A lone tryptophan sat at one side of this site on the ribosomal protein S18 acetylase RimI-like enzyme from Sulfitobacter. The site also took in a helical face and a loop rich in aspartates. Every structure and binding outcome here was computed, and none came from an assay.

Target sequence: MTPVMIRPARALDAGKLADILAAANSTLEWLPDLYTSAEEIKLIGIMIEANWVRMAIVDDEIAGFIARKGTEIHALALRPNLQGTGVARTLMLDAQRNAKKLGLWSYQANDRATRFYGKAGFIEVARTDGADNDAHLPDIRFEWYREEV

Starting antibody Fv: VH: EVQLQESGPSLVKPSQTLSLTCSVTGDSVTSEHWSWIRKFPGNKLEYMGYISPEGTTYYHPSLKSRISITRDTSKNQYYLQLNSVTTEDTATYYCARLSLDYWGQGTSVTVSS VL: DIVLTQSPATLSVTPGDSVSLSCRASQSIDFRLHWYQQKSHESPRLLIKYRILLESGIPSRFSGSGSGTDFTLSINSVETEDFGMYFCQQSFERPRTFGGGTKLEIK

This is the structural model for those sequences.
Amino acid sequence: MTPVMIRPARALDAGKLADILAAANSTLEWLPDLYTSAEEIKLIGIMIEANWVRMAIVDDEIAGFIARKGTEIHALALRPNLQGTGVARTLMLDAQRNAKKLGLWSYQANDRATRFYGKAGFIEVARTDGADNDAHLPDIRFEWYREEV
Amino acid sequence: EVQLQESGPSLVKPSQTLSLTCSVTGDSVTSEHWSWIRKFPGNKLEYMGYISPEGTTYYHPSLKSRISITRDTSKNQYYLQLNSVTTEDTATYYCARLSLDYWGQGTSVTVSS
Amino acid sequence: DIVLTQSPATLSVTPGDSVSLSCRASQSIDFRLHWYQQKSHESPRLLIKYRILLESGIPSRFSGSGSGTDFTLSINSVETEDFGMYFCQQSFERPRTFGGGTKLEIK
């Protein structure tokens, strides 16, 4: 198995992370184009500045990232060619090791993501009409709670 | 290009129902969430609510018992009804797309005897 | 409800001055703060979304900054078309709320 390294993102990584997010989003036909490349770089830069972003490194290349503030996961994105290879699971396990609970929003139309969160131990707790997300598309609230030992 | 235009009465008597129409061109009332916002004398803005692509609604809690937002897809219009108005409902009313990137020109409504 | 407090209420300046308008939130709203301009007899116009993203067609003399609860709209070298009302708005939680506005006027 190719090892996956996890490390914090740095300001200079923002461009590559924006490319990964754009490539991942481009695989979703139902998702509108919301932001230019320059805008996405700025938004990711804000998250990096706030120390939300950790990256997965495979073969010295950025494979994907997770953005998390405390218990809230704001983004999880992988290079499309690395979907289903365990990278997303590794990023999620990194987040789960450092939290007693996690929450996130996933688009209702995103079947791959909703299956992934279910397998990762998240439970669906609500559905919305999408007014509060950037795409204005219906989404699902998923929550995960660490089991007590 | 998305354009919105409010229409309706400029004067309404207390205790009556305020009814406004928003005509939308360049977009569909069923492809987005559509909002009503009002600006009181003194420049205070209040987000009143929206109607979703599915026809579900959200209303500001302070208005929940008096407000109704509906639409007519054949006319590509959506509507505001505000029941039991008082002079405190005197404001300029705007329709707007949910992200507030497109606004109508606004319509001034006075509630007075 | 999240209260947004804008200051000053009125700012009198000469064209060419650089200015900063303040918006303070009653709790942290992350980056979900937006800025609008409303000129006399016009509807509001979106200037900046998510604290930092300049809307298409808005001059680069406008910029946003801030963190947590304190946000700033900056205008470098005010031009005559910039006079009017400026509002901040949050989309962090419902209900969506606006600040009370800052009037930018000619000295």
């Amino acid at each position: 198995m190719t090892p996956v390294m996890i490390r914090p993102a740095r300001a200079l990584d923002a461009g590559k992370l924006a490319d990964i997010l754009a490539a991942a989003n481009s695989t979703l036909e139902w998702l509108p184009d919301l932001y230019t490349s320059a805008e996405e770089i700025k938004l990711i830069g804000i998250m990096i500045e706030a120390n939300w972003v950790r990256m997965a490194i495979v073969d010295d290349e950025i494979a994907g990232f997770i953005a998390r503030k405390g218990t809230e996961i704001h983004a999880l994105a992988l290079r499309p060619n690395l979907q289903g290879t365990g990278v997303a699971r590794t990023l999620m396990l990194d987040a789960q090791r450092n939290a007693k609970k996690l929450g996130l929003w996933s688009y209702q139309a995103n079947d791959r993501a909703t299956r992934f969160y279910g397998k990762a131990g998240f439970i669906e707790v609500a559905r919305t009409d999408g007014a509060d997300n950037d795409a204005h598309l219906p989404d699902i609230r998923f929550e995960w709670y660490r089991e007590e030992v | 290009e998305v354009q919105l235009q409010e229409s309706g009465p400029s004067l309404v008597k207390p205790s009556q129902t305020l009814s406004l129409t928003c005509s939308v061109t360049g977009d569909s009332v069923t492809s987005e969430h559509w909002s009503w916002i009002r600006k009181f004398p003194g420049n205070k803005l209040e987000y009143m609510g929206y109607i979703s692509p599915e026809g579900t609604t959200y209303y500001h809690p302070s208005l929940k018992s008096r407000i109704s937002i509906t639409r007519d897809t054949s006319k590509n219009q959506y509507y505001l009804q505000l029941n039991s108005v008082t002079t405190e409902d005197t404001a300029t009313y705007y329709c707007a797309r949910l992200s507030l990137d497109y606004w109508g020109q606004g319509t001034s409504v006075t509630v007075s005897s | 409800d999240i209260v947004l407090t804008q200051s000053p209420a009125t700012l009198s300046v000469t064209p060419g001055d650089s200015v900063s308008l303040s918006c303070r939130a009653s709790q942290s709203i992350d980056f979900r703060l937006h800025w609008y301009q409303q000129k006399s007899h016009e509807s509001p116009r979106l200037l900046i979304k998510y604290r930092i993203l300049l809307e298409s067609g808005i001059p680069s003399r406008f910029s946003g900054s801030g963190s947590g609860t304190d946000f700033t709209l900056s205008i470098n070298s005010v031009e005559t078309e910039d006079f009017g009302m400026y509002f901040c708005q949050q989309s962090f939680e419902r209900p969506r709320t606006f600040g009370g506005g800052t009037k930018l006027e000619i000295k």

HC and LC mark the antibody's heavy and light chains, each numbered sequentially rather than by an antibody scheme. Each trial edited the working design, meaning the best one so far.

## Trial 1: HC 52, HC 56 and LC 31

The edits were S to G at HC position 52, T to N at HC position 56 and F to Y at LC position 31. The serine had packed on target D129, which the threonine only grazed, and the phenylalanine on target I46 and W52.

Together they made the predicted interaction far weaker. No reliable pose emerged, so no single edit could be blamed.

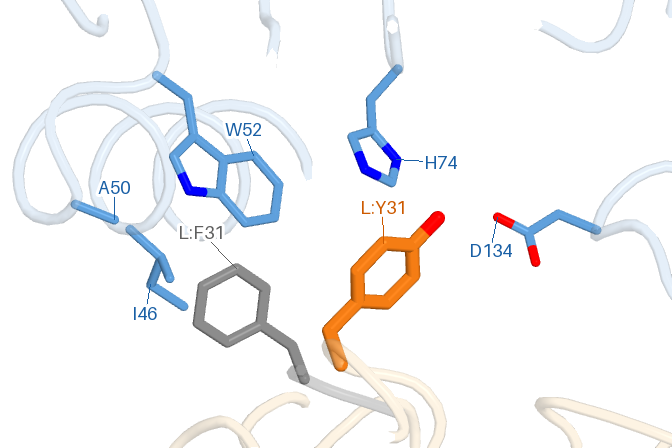
F to Y at LC position 31 near target I46, W52 and D134, with the old side chain gray, the new one orange and the target blue. In every panel, a dashed line is a polar contact in that particular model; the text follows the consensus of the predictions, so the two can differ.

## Trial 2: HC 33, LC 28 and LC 50

This trial combined H to W at HC position 33, S to Y at LC position 28 and Y to I at LC position 50. HC H33 had hydrogen-bonded to the target D129 backbone and packed on D129, A131 and H136. LC S28 had brushed target K69, and LC Y50 had hydrogen-bonded to target D134.

Modelled binding was badly impaired, with no trustworthy pose. Tryptophan may have been too bulky, but it was not tested alone.

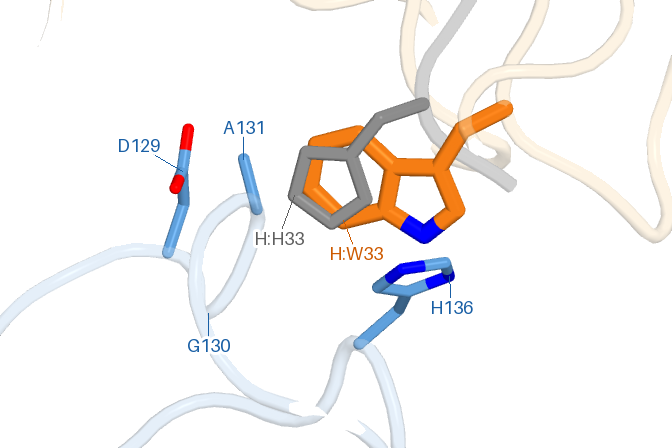
H to W at HC position 33, with target D129, A131 and H136.

## Trial 3: LC 96

The edit was R to W at LC position 96, where arginine had hydrogen-bonded to the target A131 backbone and salt-bridged to D132.

This improved the predicted grip and was carried forward. Tryptophan packed on A131, while LC R94 lost its salt bridge to target D129. Nonpolar packing may have compensated, though the contacts did not clearly explain the gain.

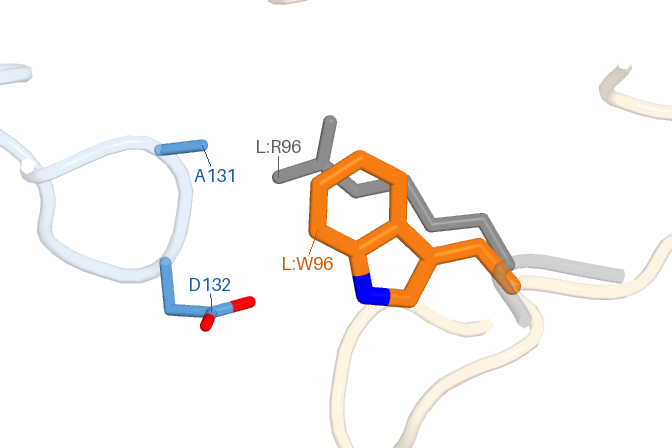
R to W at LC position 96, with target A131 and D132.

## Trial 4: LC 51 and 52

The edits were R to L at LC position 51 and I to V at LC position 52. Both original residues had packed on target I46.

The pair helped predicted binding and was kept. LC V52 still touched I46, LC L51 had no lasting contact, and LC S28 gained a hydrogen bond to target K69. Removing a charge beside a hydrophobic patch may have helped, but the edits were not separated.

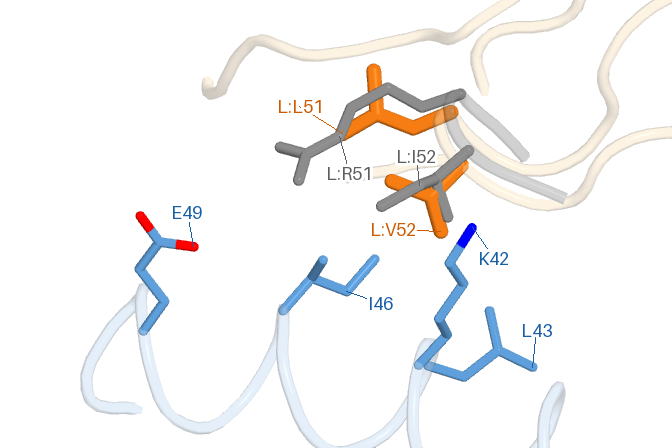
R to L at LC position 51 and I to V at LC position 52, with target K42, L43 and I46.

## Trial 5: HC 98

The edit was L to D at HC position 98, whose leucine had rested against target A131 and H136.

With aspartate, the antibody was predicted to bind far less strongly. It hardly reached either residue, and packing by HC E32 and LC W96 disappeared, despite new contacts elsewhere. A short, charged side chain probably suited this nonpolar spot poorly.

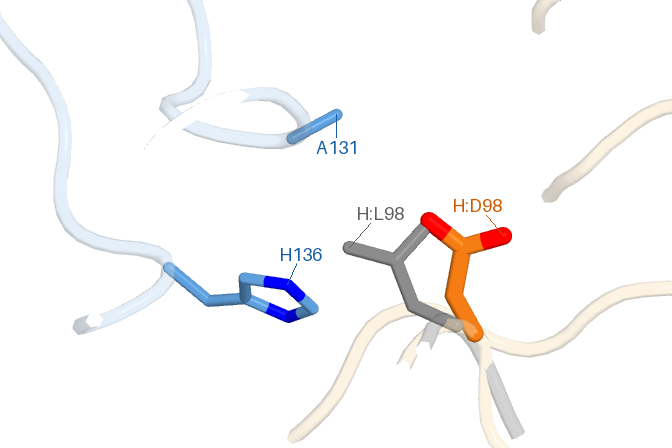
L to D at HC position 98, with target A131 and H136.

## Trial 6: LC 55

The edit was E to Q at LC position 55, which had no persistent target contact.

Predicted affinity was essentially unchanged, and the edit was not kept. Glutamine made no lasting contact either, so this charge probably mattered little.

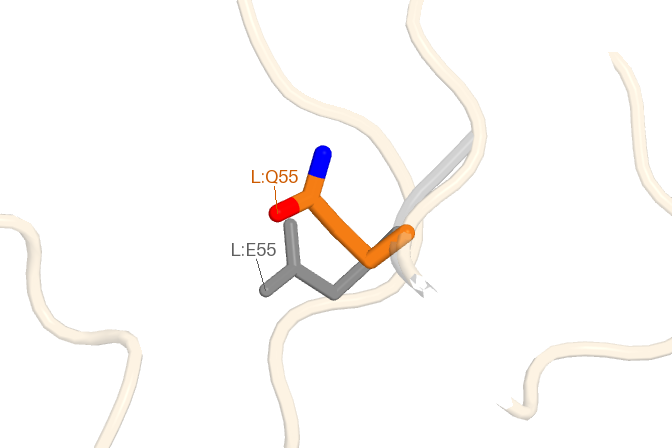
E to Q at LC position 55, with no target residue near enough to draw.

## Trial 7: HC 32 and LC 55

Here E to R at HC position 32 joined E to Q at LC position 55. Only HC E32 had engaged the target, hydrogen-bonding to and packing on H136.

The modelled interaction was neither clearly stronger nor weaker, and neither edit was kept. Arginine gave up the H136 contacts, suggesting they were dispensable.

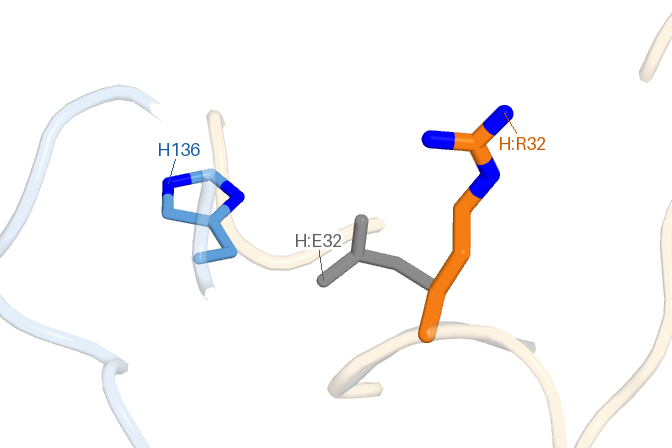
E to R at HC position 32, with target H136.

## Trial 8: HC 99

The edit was S to T at HC position 99, where serine had just grazed target H136.

The complex showed impaired predicted binding. Threonine packed on H136, so the contacts did not explain the loss, though branching may have strained the loop.

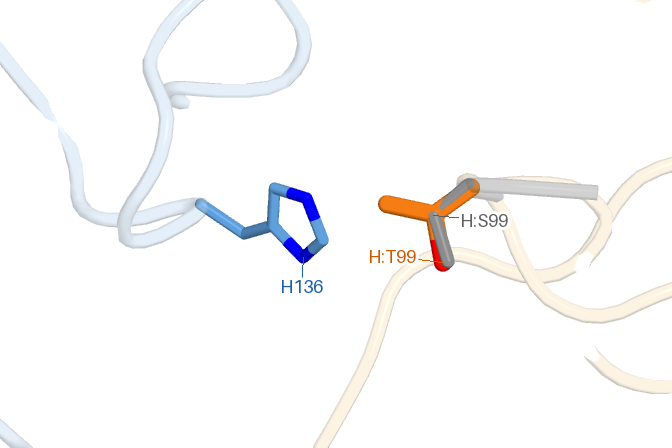
S to T at HC position 99, with target H136.

## Trial 9: HC 50, HC 99 and LC 50

The edits were Y to P at HC position 50, S to F at HC position 99 and Y to F at LC position 50. HC Y50 had hydrogen-bonded to target D129 and packed on D129 and A131. HC S99 had skimmed target H136, and LC Y50 had hydrogen-bonded to target D134.

The combination greatly loosened the predicted grip. Both phenylalanines packed on D134, and HC F99 also on H136, but proline made no steady contact and HC H33 lost D129. Losing the hold on D129 was a plausible cause, though not an isolated one.

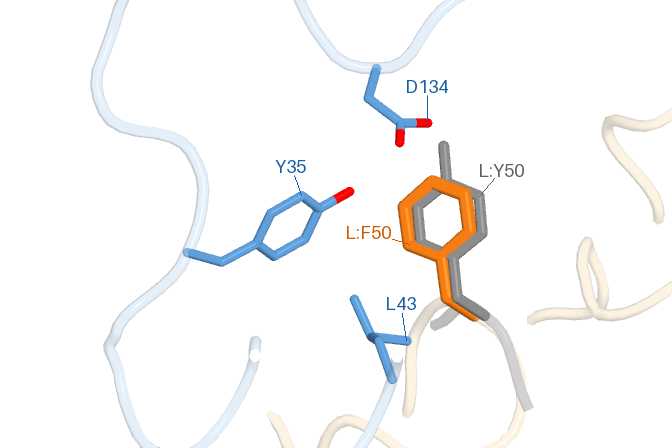
Y to F at LC position 50, with target Y35, L43 and D134.

## Trial 10: HC 32, LC 91 and LC 96

This trial combined E to R at HC position 32, S to D at LC position 91 and W to R at LC position 96. HC E32 had engaged target H136, LC S91 had no stable contact, and LC W96 had packed on target A131.

The set helped computed binding, and all three edits were carried forward. LC R96 regained its bonds to the A131 backbone and D132, while HC R32 and LC D91 made no lasting target contact. LC Y50 lost its hydrogen bond to target D134 and gained packing on Y35.

Since replacing LC R96 had been favored in trial 3, its value probably depended on context. LC D91 might have positioned it, but no variant tested that.

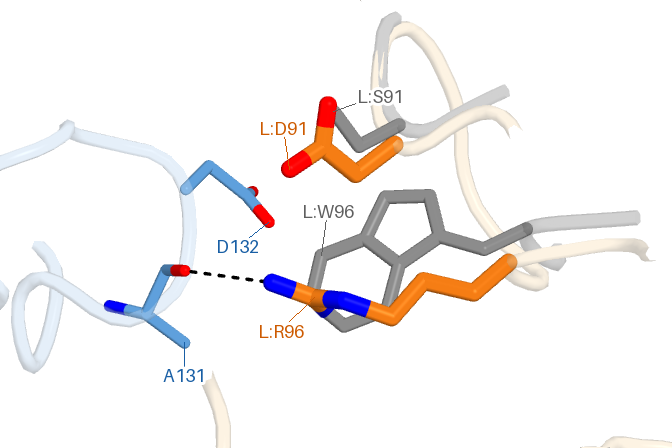
W to R at LC position 96 and S to D at LC position 91, with target A131 and D132.

## Trial 11: HC 33, LC 28 and LC 31

The edits were H to Y at HC position 33, S to Y at LC position 28 and F to K at LC position 31. The histidine had held target D129, A131 and H136, the serine had hydrogen-bonded to target K69, and the phenylalanine had covered target I46, M47 and W52.

This variant was predicted to bind much less strongly and gave no dependable pose. Crowding by the tyrosines or a charge on the hydrophobic patch could each have contributed.

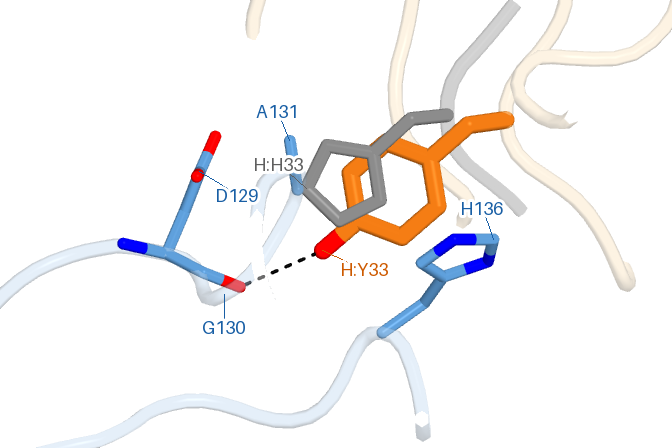
H to Y at HC position 33, with target D129, A131 and H136.

## Trial 12: LC 28 and 31

The edits were S to G at LC position 28, removing the hydroxyl bonded to target K69, and F to S at LC position 31, removing the ring against target I46, M47 and W52.

Predicted affinity was reduced. Glycine had no steady contact and serine only brushed I46. Either lost interaction could have been responsible.

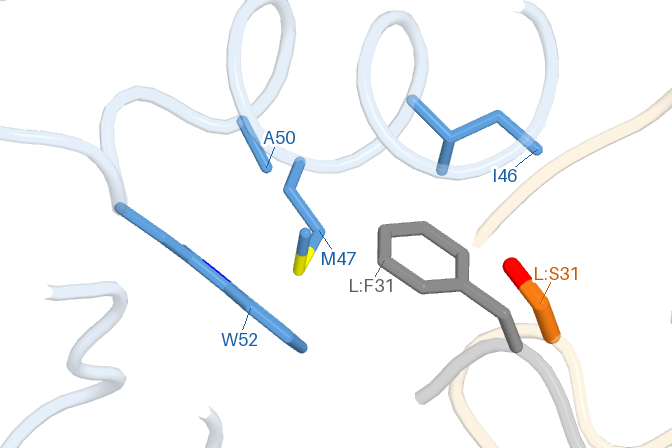
F to S at LC position 31, with target I46, M47 and W52.

## Trial 13: HC 33 and LC 52

Here H to I at HC position 33 came with V to I at LC position 52. The histidine had engaged target D129, A131 and H136, and the valine target I46.

The predicted interaction became far weaker. LC I52 added packing on target K42, but HC I33 retained only A131. The lost histidine contacts seemed the likelier cause.

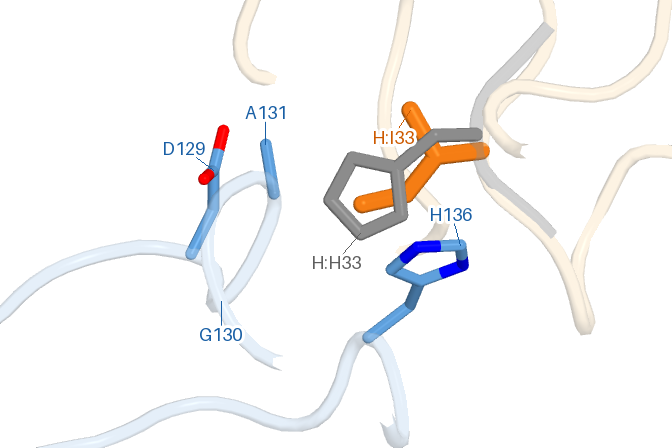
H to I at HC position 33, with target D129, A131 and H136.

## Trial 14: LC 32

The edit was R to F at LC position 32, whose arginine had hydrogen-bonded to the target D132 backbone.

Computed binding was impaired. Phenylalanine found no stable contact, probably because it offered the acidic loop neither a hydrogen-bond donor nor a positive charge.

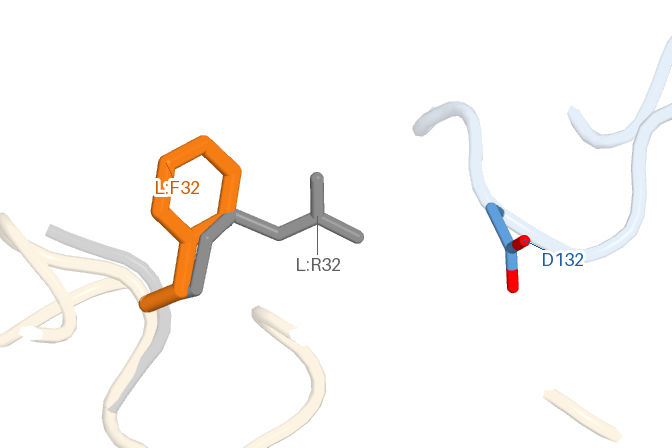
R to F at LC position 32, with target D132.

## Trial 15: HC 33

The sole edit was H to V at HC position 33, where histidine had bonded to the target D129 backbone and packed on D129, A131 and H136.

This sharply loosened the predicted grip. Valine touched only A131. With the other failures at this position, that suggested a need for both histidine's compact ring and its hydrogen bond.

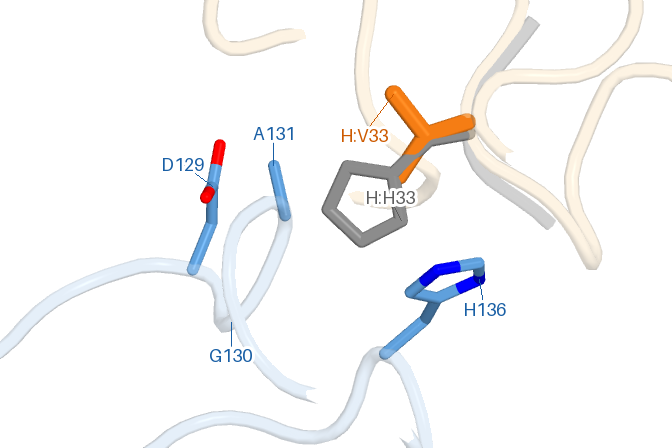
H to V at HC position 33, with target D129, A131 and H136.

## Trial 16: HC 52

The edit was S to L at HC position 52, where serine had sat against target D129.

It hurt predicted binding badly. Leucine still touched D129, but HC H33 and HC Y50 both lost their hydrogen bonds to that residue. The extra bulk probably pushed it out of reach.

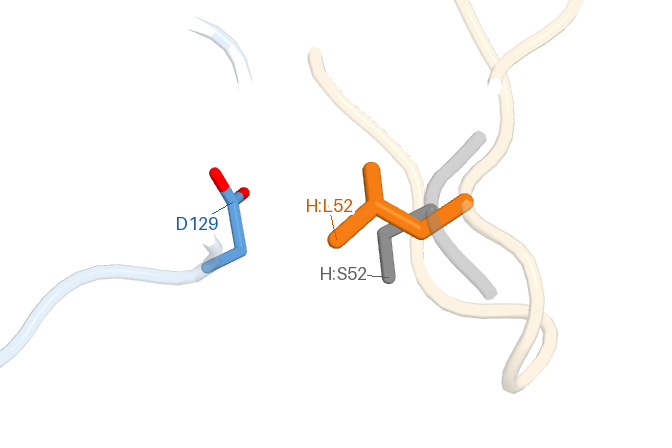
S to L at HC position 52, with target D129.

## Trial 17: HC 50

The edit was Y to K at HC position 50, whose tyrosine had hydrogen-bonded to target D129 and packed on D129 and A131.

With lysine, the antibody was expected to bind far less strongly. A salt bridge to D129 formed, but the packing vanished. A flexible charge apparently could not replace the ring and hydroxyl.

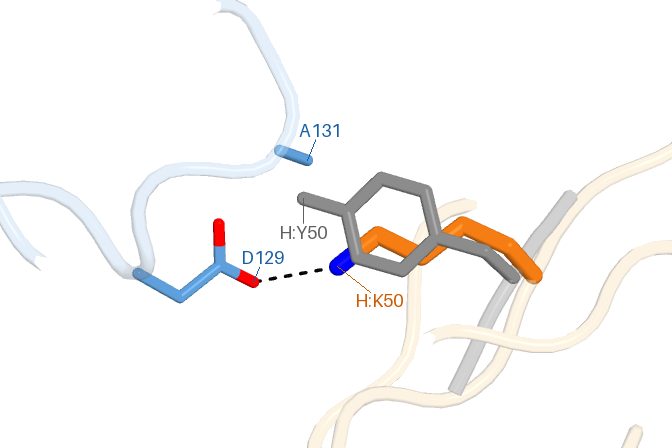
Y to K at HC position 50, with target D129 and A131.

## What the predictions favored

The best design came from trial 10. It carried E to R at HC position 32 and, on the LC, R to L at position 51, I to V at position 52 and S to D at position 91. Its predicted binding was far better than the start's, with a confidently modelled interface.

Final sequence: VH: EVQLQESGPSLVKPSQTLSLTCSVTGDSVTSRHWSWIRKFPGNKLEYMGYISPEGTTYYHPSLKSRISITRDTSKNQYYLQLNSVTTEDTATYYCARLSLDYWGQGTSVTVSS VL: DIVLTQSPATLSVTPGDSVSLSCRASQSIDFRLHWYQQKSHESPRLLIKYLVLLESGIPSRFSGSGSGTDFTLSINSVETEDFGMYFCQQDFERPRTFGGGTKLEIK

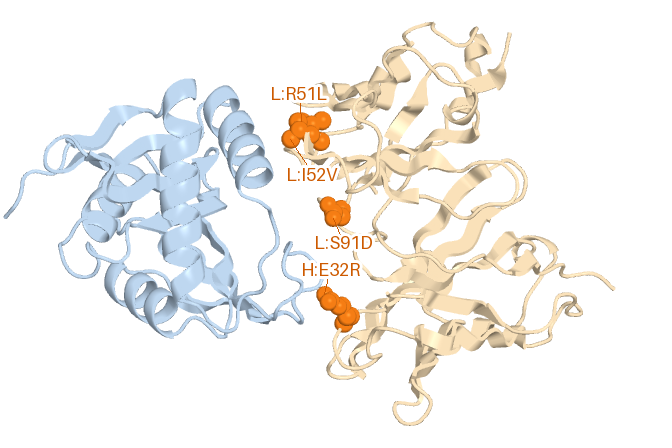
The final complex, with the target pale blue, the binder pale orange and side chains that differ from the start as orange spheres.

Around target D129, A131 and H136, the predictions favored histidine at HC 33, tyrosine at HC 50, a small serine at HC 52 and nonpolar leucine at HC 98. Target D132 was met by LC R32, R94 and R96, although position 96 had preferred tryptophan in an earlier background.

On the other side, LC F31, V52 and L53 supplied hydrophobic packing along the target's helical face, with LC F31 also reaching target W52. LC S28 and D30 gave target K69 polar partners. Evidence here was less direct, since these positions were edited only in combination or not at all.

The predictions argued against replacing HC H33, enlarging HC S52 or S99, putting an acid at HC 98, swapping LC R32 for a nonpolar ring, or trading the ring of HC Y50 for a salt bridge.